# Designing a minibinder against a Streptomyces peptidoglycan binding-like protein

The target was a peptidoglycan binding-like domain-containing protein from Streptomyces.

Target sequence: MKLKRTLASLGAVAALTLGALTTGTATAGAAMPNCSGYAKYLDRAGYYVNIPTDGQQGSNFCAMRRGASGEQVRSLQETLWQCYGQRIDSDGQFGPATETALKRVQSALNLSADGVYGPQTRDALKWNWNLWTTGGHRCLRLTEAPGPLS

Starting binder: SMEEAIKIAKEELKDIIKEIEEAKDEKEKKELLKQALMILFYILEKMEAKKNGKKPPKIIMVLDGDINLSVDELMKKLTPKEILELIKKYAKKV

The predicted pose of the binder on its target:
């Protein structure tokens, strides 16, 4: 490997795969952090989904609710629409329609239907995985990806 | 600039893929595959940062229920052929 390529690659990679799934427990009186960012999850079949995180470099142990905005909200909305038939706009704005749709899906999944996205909802949802190259999608839980290779 | 860094990284990825396909030594091939994965994740991270104009997101590979795999763990769980196919799938649109 040429030195120039190696140095550029090493510098770039040092910031990569630090994402860890954390099973944090709330301490007494502490609130779970807001999901203000996302991580891009990839599978080996060429599908991806953006999963809410505590900022762009934080963990997926976070919550979001009515009033949240961003790509992490849009990704949830797309999942509710494509995988659960909830006809809402995927506009990246967690409004009343998103809250109502989330409550319906939470109830169908036998979760507390509180309209608040958190780790229990994250793990129970079949997310809308998007094919990287063209417009295919699959509905799979994070632990189920990749599904059967067609 | 970020655009120039991405362009250079894309060209580097293409070059490494060719080197992998031509490599005869298994140890050399595995090192090149590891480097190609690292460059791919760098490109994906920077493209997302450019799109949102902010900090890059983490890039997380999911494999058979494991959602917190390092590049080293991917190299252990996948064959060289599987890793190359994965790299090529994502490289098509970067």
């Amino acid at each position: 490997m040429k030195l120039k390529r190696t140095l550029a690659s090493l510098g770039a990679v040092a910031a990569l795969t630090l994402g860890a799934l954390t099973t944090g427990t709330a301490t007494a009186g502490a609130a779970m952090p807001n999901c203000s960012g996302y991580a891009k999850y990839l599978d080996r079949a060429g599908y991806y989904v953006n999963i809410p995180t505590d900022g762009q470099q934080g963990s997926n142990f976070c919550a979001m609710r009515r009033g949240a905005s961003g790509e992490q909200v849009r990704s949830l909305q797309e999942t509710l629409w494509q995988c659960y038939g909830q006809r809402i706009d995927s506009d990246g704005q967690f409004g009343p329609a998103t809250e109502t749709a989330l409550k319906r899906v939470q109830s169908a999944l036998n979760l507390s239907a509180d309209g608040v996205y958190g780790p229990q909802t994250r793990d129970a949802l079949k997310w809308n995985w998007n094919l990287w190259t063209t417009g295919g999608h699959r509905c799979l839980r994070l632990t189920e990806a990749p599904g059967p290779l067609s | 600039s970020m655009e120039e860094a991405i362009k250079i990284a894309k060209e580097e990825l293409k070059d490494i893929i060719k080197e992998i396909e031509e490599a005869k030594d298994e140890k050399e091939k595995k090192e090149l595959l590891k480097q190609a994965l690292m460059i791919l994740f760098y490109i994906l991270e920077k493209m997302e940062a450019k799109k949102n104009g902010k900090k890059p997101p983490k890039i997380i590979m999911v494999l058979d229920g494991d959602i917190n795999l390092s590049v080293d763990e991917l190299m252990k769980k996948l064959t060289p052929k599987e890793i190359l196919e994965l790299i090529k799938k994502y490289a098509k649109k970067v």

Nothing was measured in the laboratory: every structure and every effect on binding was a model's prediction.

## The binder's first helix, strand and loops

Under E12I/V62I, the interface was predicted to become much weaker. In the starting design, the first incumbent, binder Glu12 formed a salt bridge with target Arg5. Val62, on the binder's strand, paired its backbone with target Leu42 and lay against Tyr41, Trp129 and Ala145. The candidate could not be placed reliably, so lost charge pairing and crowding at the strand both remained possible causes.

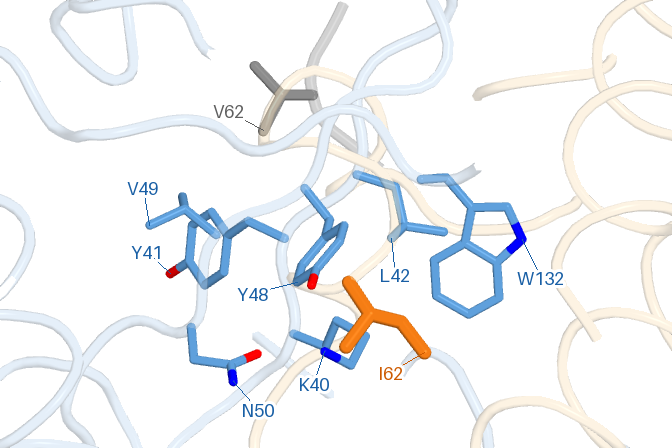
V62I laid onto the earlier pose, with the old side chain gray, the new one orange, and target residues including Tyr41 and Leu42 blue. The close-ups each come from a single predicted structure, whose polar contacts are dashed; the description keeps to bonds found in a majority of the models.

L78D was tried next, and modelled binding dropped sharply. The binder's loop residue Leu78 only grazed target Arg44. An aspartate might seem a natural partner for arginine, but the candidate had no dependable bound arrangement. The leucine may have supported the binder's own fold.

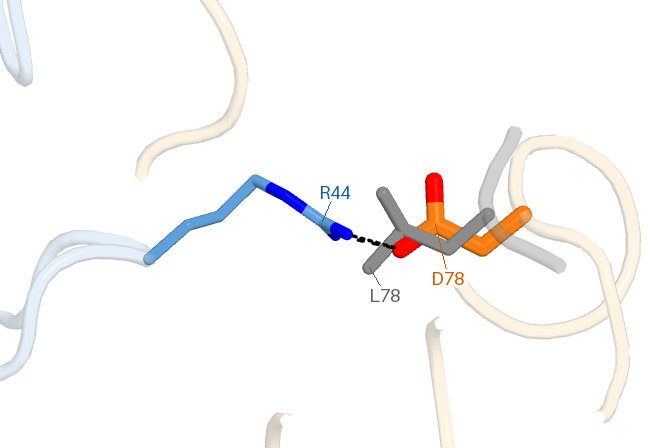
L78D beside target Arg44.

The K93S variant was predicted to lose affinity. Binder Lys93 lay along target Trp132 and Thr133 and hydrogen-bonded to the latter's backbone. Serine kept only the tryptophan contact, and the backbone hydrogen bond from binder Tyr90 to target Trp132 disappeared too. Serine was probably too short to span this patch.

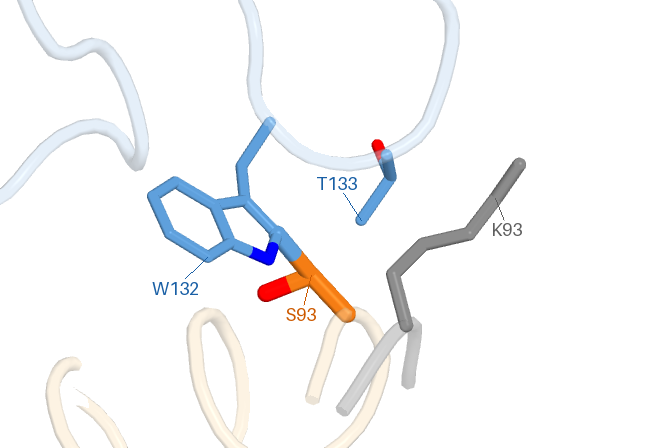
K93S with target Trp132 and Thr133.

For D64Y, the model reported severely impaired binding. Binder Asp64, in the loop after the strand, had only marginal contact with target Arg44, Ala145 and Pro146. With tyrosine, no trustworthy placement emerged. The loop may have lacked room for an aromatic ring, and the starting design remained the incumbent.

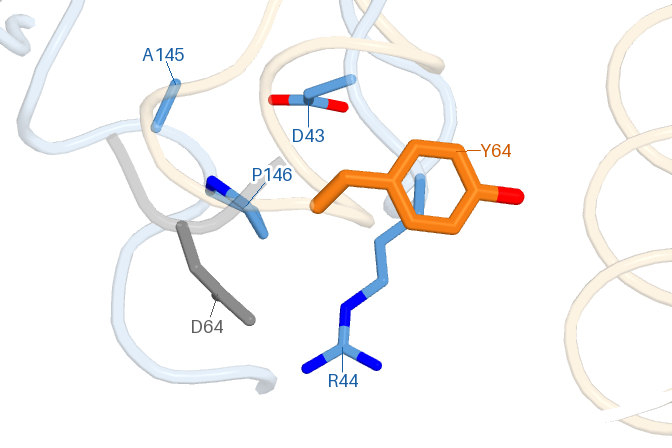
D64Y laid onto the earlier pose, near target Arg44, Ala145 and Pro146.

## The target's strand around Tyr38 and Tyr41

Under P57L/L78Q, the computed interface became weaker. Binder Pro57 rested on target Tyr38, and leucine extended that contact to Ala39 and Lys40, while binder Gln78 stayed at the fringe of target Arg44. However, the backbone hydrogen bonds from binder Lys55 and Pro56 to target Gln56 and Gln57 were lost, as was the salt bridge to target Arg5. These losses may have outweighed the added packing, though neither edit could be blamed alone.

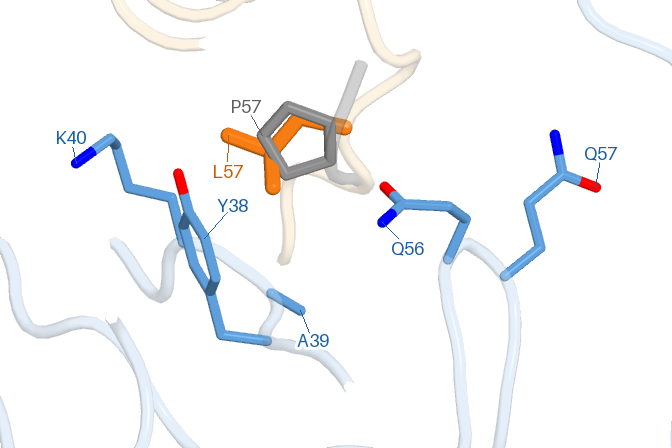
P57L among target Tyr38, Ala39, Lys40, Gln56 and Gln57.

When D15M/E48A was tried, predicted binding dropped. Binder position 15 made no lasting target contact with either side chain. Glu48, on the binder's second helix, had hydrogen-bonded to target Tyr38 and formed a salt bridge with Lys40, whereas alanine scarcely reached either. The binder's backbone bonds to target Gln56 and Gln57 from positions 55 and 56 also went. Losing the carboxylate was the likelier cause, but it was not tested separately.

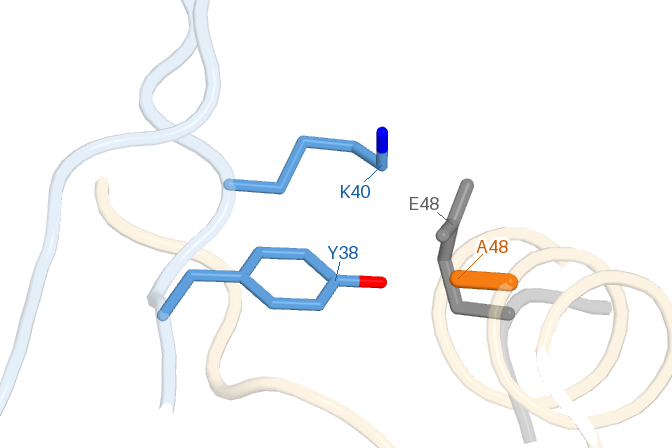
E48A facing target Tyr38 and Lys40.

The E48Q/Y90I variant was expected to lose much of its affinity. Glutamine removed the charge that paired with target Lys40. Isoleucine replaced binder Tyr90, which had nestled among target Leu42, Gly46 and Trp132 and hydrogen-bonded to the backbones of Asp43 and Tyr47. An isoleucine side chain cannot make such bonds, but the model found no convincing complex, and either edit could have contributed.

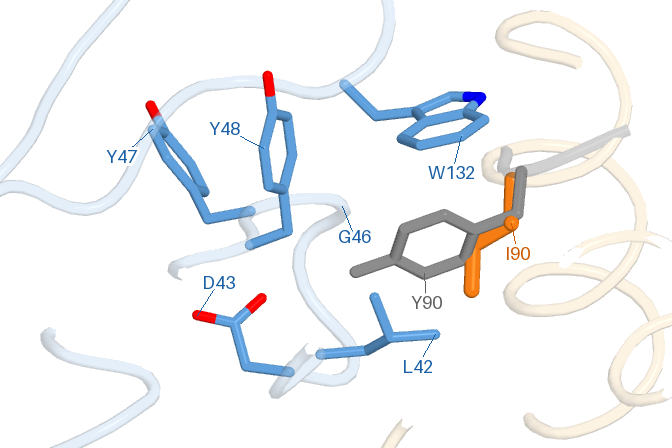
Y90I laid onto the earlier pose, among target Leu42, Asp43, Gly46, Tyr47 and Trp132.

For I60V/I67P, the model reported improved binding, and this candidate became the incumbent. Binder Val60 gave up isoleucine's contacts with target Gly19 and Ala39, but kept its contact with Tyr41 and its backbone pairing with Lys40 and Leu42. Binder Pro67 met target Tyr41 as isoleucine had, and binder Leu78 settled against target Arg44. Valine suits a strand, and proline may have stiffened the loop, although their separate contributions were unknown.

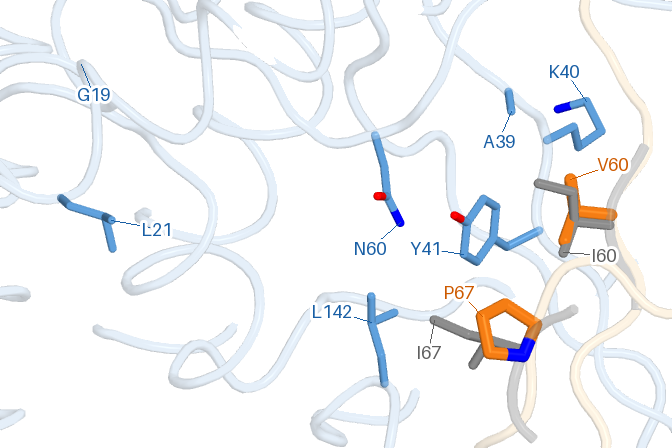
I60V and I67P with target residues including Gly19, Ala39, Lys40 and Tyr41.

## The target's loops at Trp132, Arg44 and Ala145

Under L44K/L86F, the predicted interface became far weaker than the new incumbent's. Binder Leu44 had leaned on target Trp132, and binder Leu86 sat by target Arg44. The candidate's position on the target was left unresolved. A charge in a hydrophobic contact, a bulky ring on the fourth helix, or both could have been responsible.

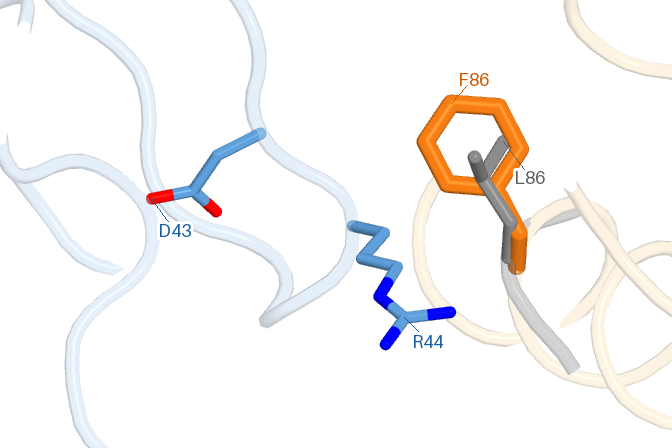
L86F laid onto the earlier pose, beside target Asp43 and Arg44.

G65E was tried, and binding fell in the model. The binder's loop residue Gly65 had made a backbone hydrogen bond with target Ala145. Glutamate lost that bond and merely brushed target Thr143, while binder Pro67 came away from target Tyr41. Glycine permits backbone angles that other residues resist, which this loop may have needed.

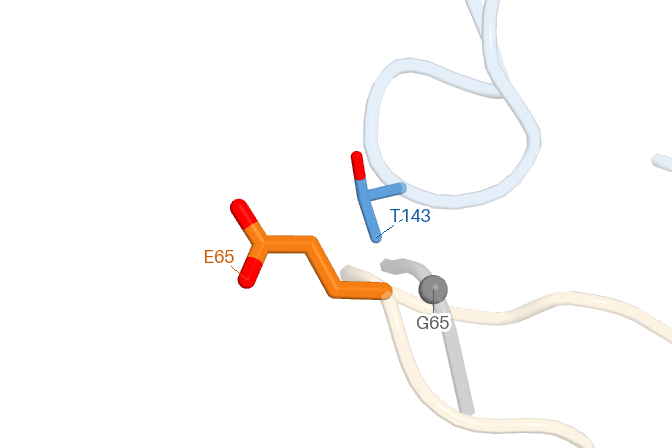
G65E near target Thr143, with the old binder laid onto the new pose.

## The binder's strand and the loop leading into it

The P57V/M61I variant was predicted to gain affinity, and both edits joined the incumbent. Binder Val57 touched target Ala39 as well as Tyr38, while binder Ile61 kept methionine's contact with target Leu42 but not with Asp43. Binder Glu48 gained packing against target Tyr38. Meanwhile, binder Asn52 and Lys55 lost hydrogen bonds to target Tyr38 and Gln56, and binder Lys58 no longer lay against target Gln57. The contacts alone did not explain the gain; the β-branched side chains may have favored an extended backbone.

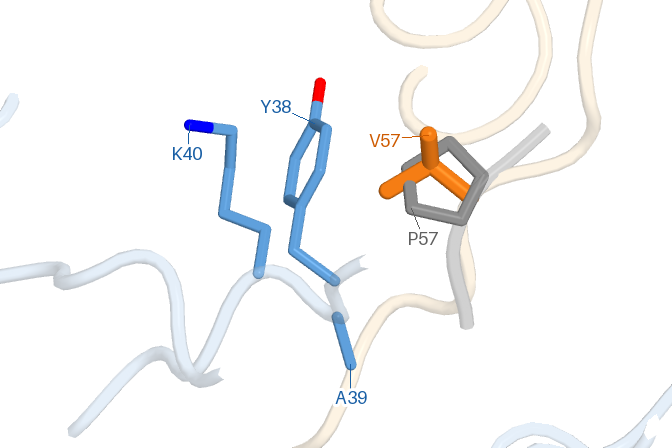
P57V by target Tyr38, Ala39 and Lys40, with the old binder laid onto the new pose.

## The binder's fourth helix and tail

For K89L, the model reported improved binding, and the edit was carried forward. Binder Lys89 had lain against target Arg44 and Ala45, whereas leucine rested on target Gly46. Removing a positive charge near the arginine plausibly helped, as might covering the exposed glycine backbone with a nonpolar side chain.

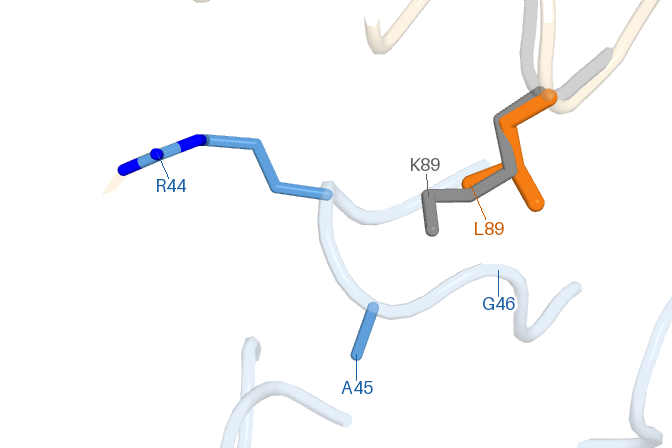
K89L alongside target Arg44, Ala45 and Gly46.

Under L86M/L89F, the modelled interface became much weaker. Binder Met86, like the leucine before it, hardly engaged target Arg44. Binder Phe89 kept the contact with target Gly46 and reached Thr133, but binder Lys92 lost its own contact with that threonine. Binder Tyr90 also lost its hydrogen bonds to target Tyr47 and Trp132. The larger ring may have disturbed its neighbors, though methionine's share could not be separated.

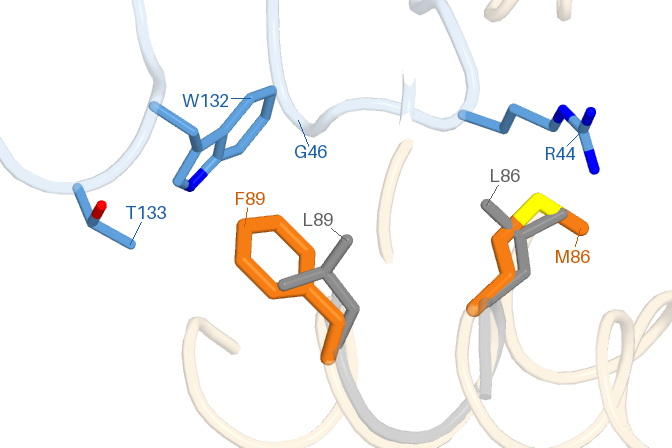
L89F and L86M near target Arg44, Gly46, Trp132 and Thr133, with the old binder laid onto the new pose.

When G65Q/L86R was tried, predicted binding dropped steeply. Binder Gln65 lost glycine's backbone bond to target Ala145, and binder Arg86 pressed a positive charge against target Arg44, which leucine had only skimmed. The binder shifted: its Val62 gained packing on target Leu42, but its Leu63 and Leu78 contacts and Glu82 salt bridge with target Arg44 all went. Charge repulsion and loop strain were both plausible causes.

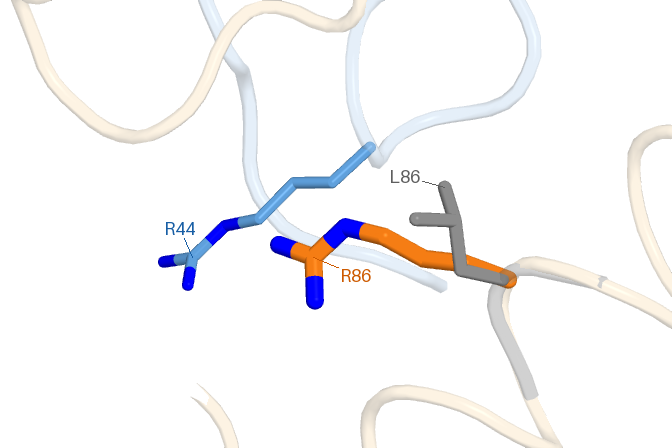
L86R next to target Arg44, with the old binder laid onto the new pose.

The K93I variant lost affinity in the prediction. In this incumbent, binder Lys93 lay against target Thr133, and isoleucine added contact with Trp132. Yet binder Lys92 left target Thr133, and binder Tyr90 lost its backbone bond to target Trp132. Serine had cost the same bond, suggesting that lysine held the tail in a more suitable arrangement than either replacement.

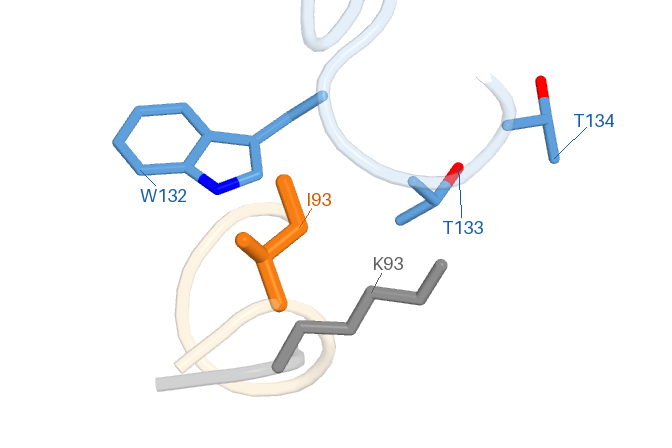
K93I with target Trp132, Thr133 and Thr134.

## The loops flanking the binder's strand

For G65E, now made on an incumbent that also carried P57V/M61I and K89L, the model reported greatly impaired binding. Binder Glu65 lay against target Thr143, and binder Leu89 gained contact with target Ala45, but the backbone bond to target Ala145 was again lost. The added contacts apparently could not replace what glycine provided.

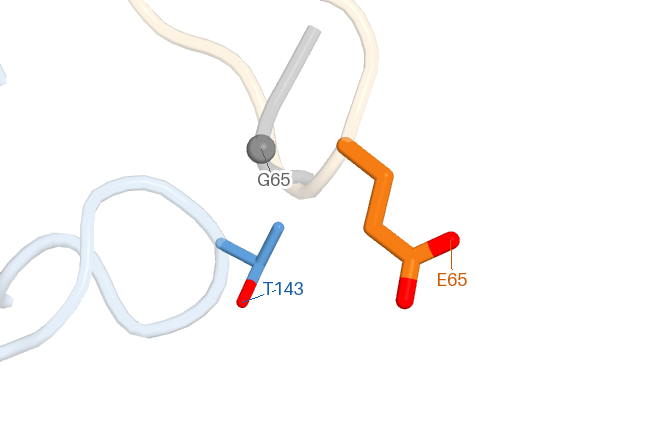
G65E against target Thr143, with the old binder laid onto the new pose.

Under V57T/D64A, the interface was predicted to become weaker. Binder Thr57, similar to valine in shape but more polar, kept contact with target Tyr38 and lost Ala39. Binder Ala64 formed a backbone bond with target Ala145, which aspartate had only brushed. The pose shifted, and binder Leu86 came against target Arg44. These mixed changes did not single out a cause, and the incumbent stood.

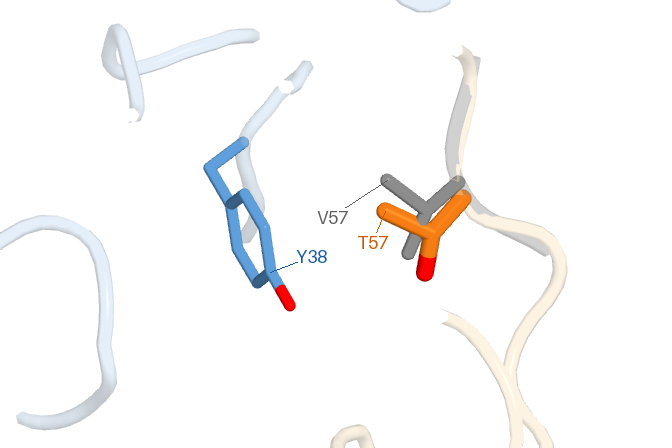
V57T at target Tyr38, with the old binder laid onto the new pose.

## The whole interface

The best design carried P57V/I60V/M61I/I67P/K89L. It was predicted to bind far better than the starting design, and its interface was modelled with confidence.

Final binder: SMEEAIKIAKEELKDIIKEIEEAKDEKEKKELLKQALMILFYILEKMEAKKNGKKPVKIVIVLDGDPNLSVDELMKKLTPKEILELIKLYAKKV

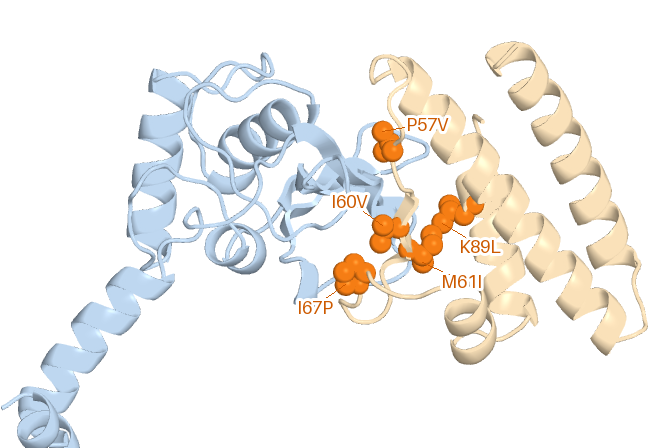
The final complex, with the target pale blue, the binder pale orange, and side chains that differ from the start as orange spheres.

The predictions favored a binder strand whose backbone, at positions 58, 60 and 62, paired with target Lys40 and Leu42. Valine at binder positions 57 and 60, isoleucine at 61 and proline at 67 suited the surface from target Tyr38 to Leu42, although those edits arrived in pairs. Beside the strand, binder Glu48 supplied a carboxylate for target Tyr38 and Lys40. Beyond it, glycine at binder position 65 preserved the backbone bond to target Ala145.

Around target Gly46, Trp132 and Thr133, the predictions favored leucine at binder positions 44 and 89, a tyrosine at 90 able both to pack and to hydrogen-bond, and lysine at 93. Target Arg44 was met by the binder's nonpolar Leu63 and Leu78 and acidic Glu82.

The binder changes to avoid, according to the predictions, were replacing Gly65, placing tyrosine at 64 or aspartate at 78, and exchanging Lys93 for serine or isoleucine. Paired edits also cautioned against removing Glu48 or Tyr90, enlarging Val62 or Leu89, and placing a positive charge at binder position 44 or 86. Extra side-chain contact often failed to improve predicted binding when nearby backbone hydrogen bonds were lost.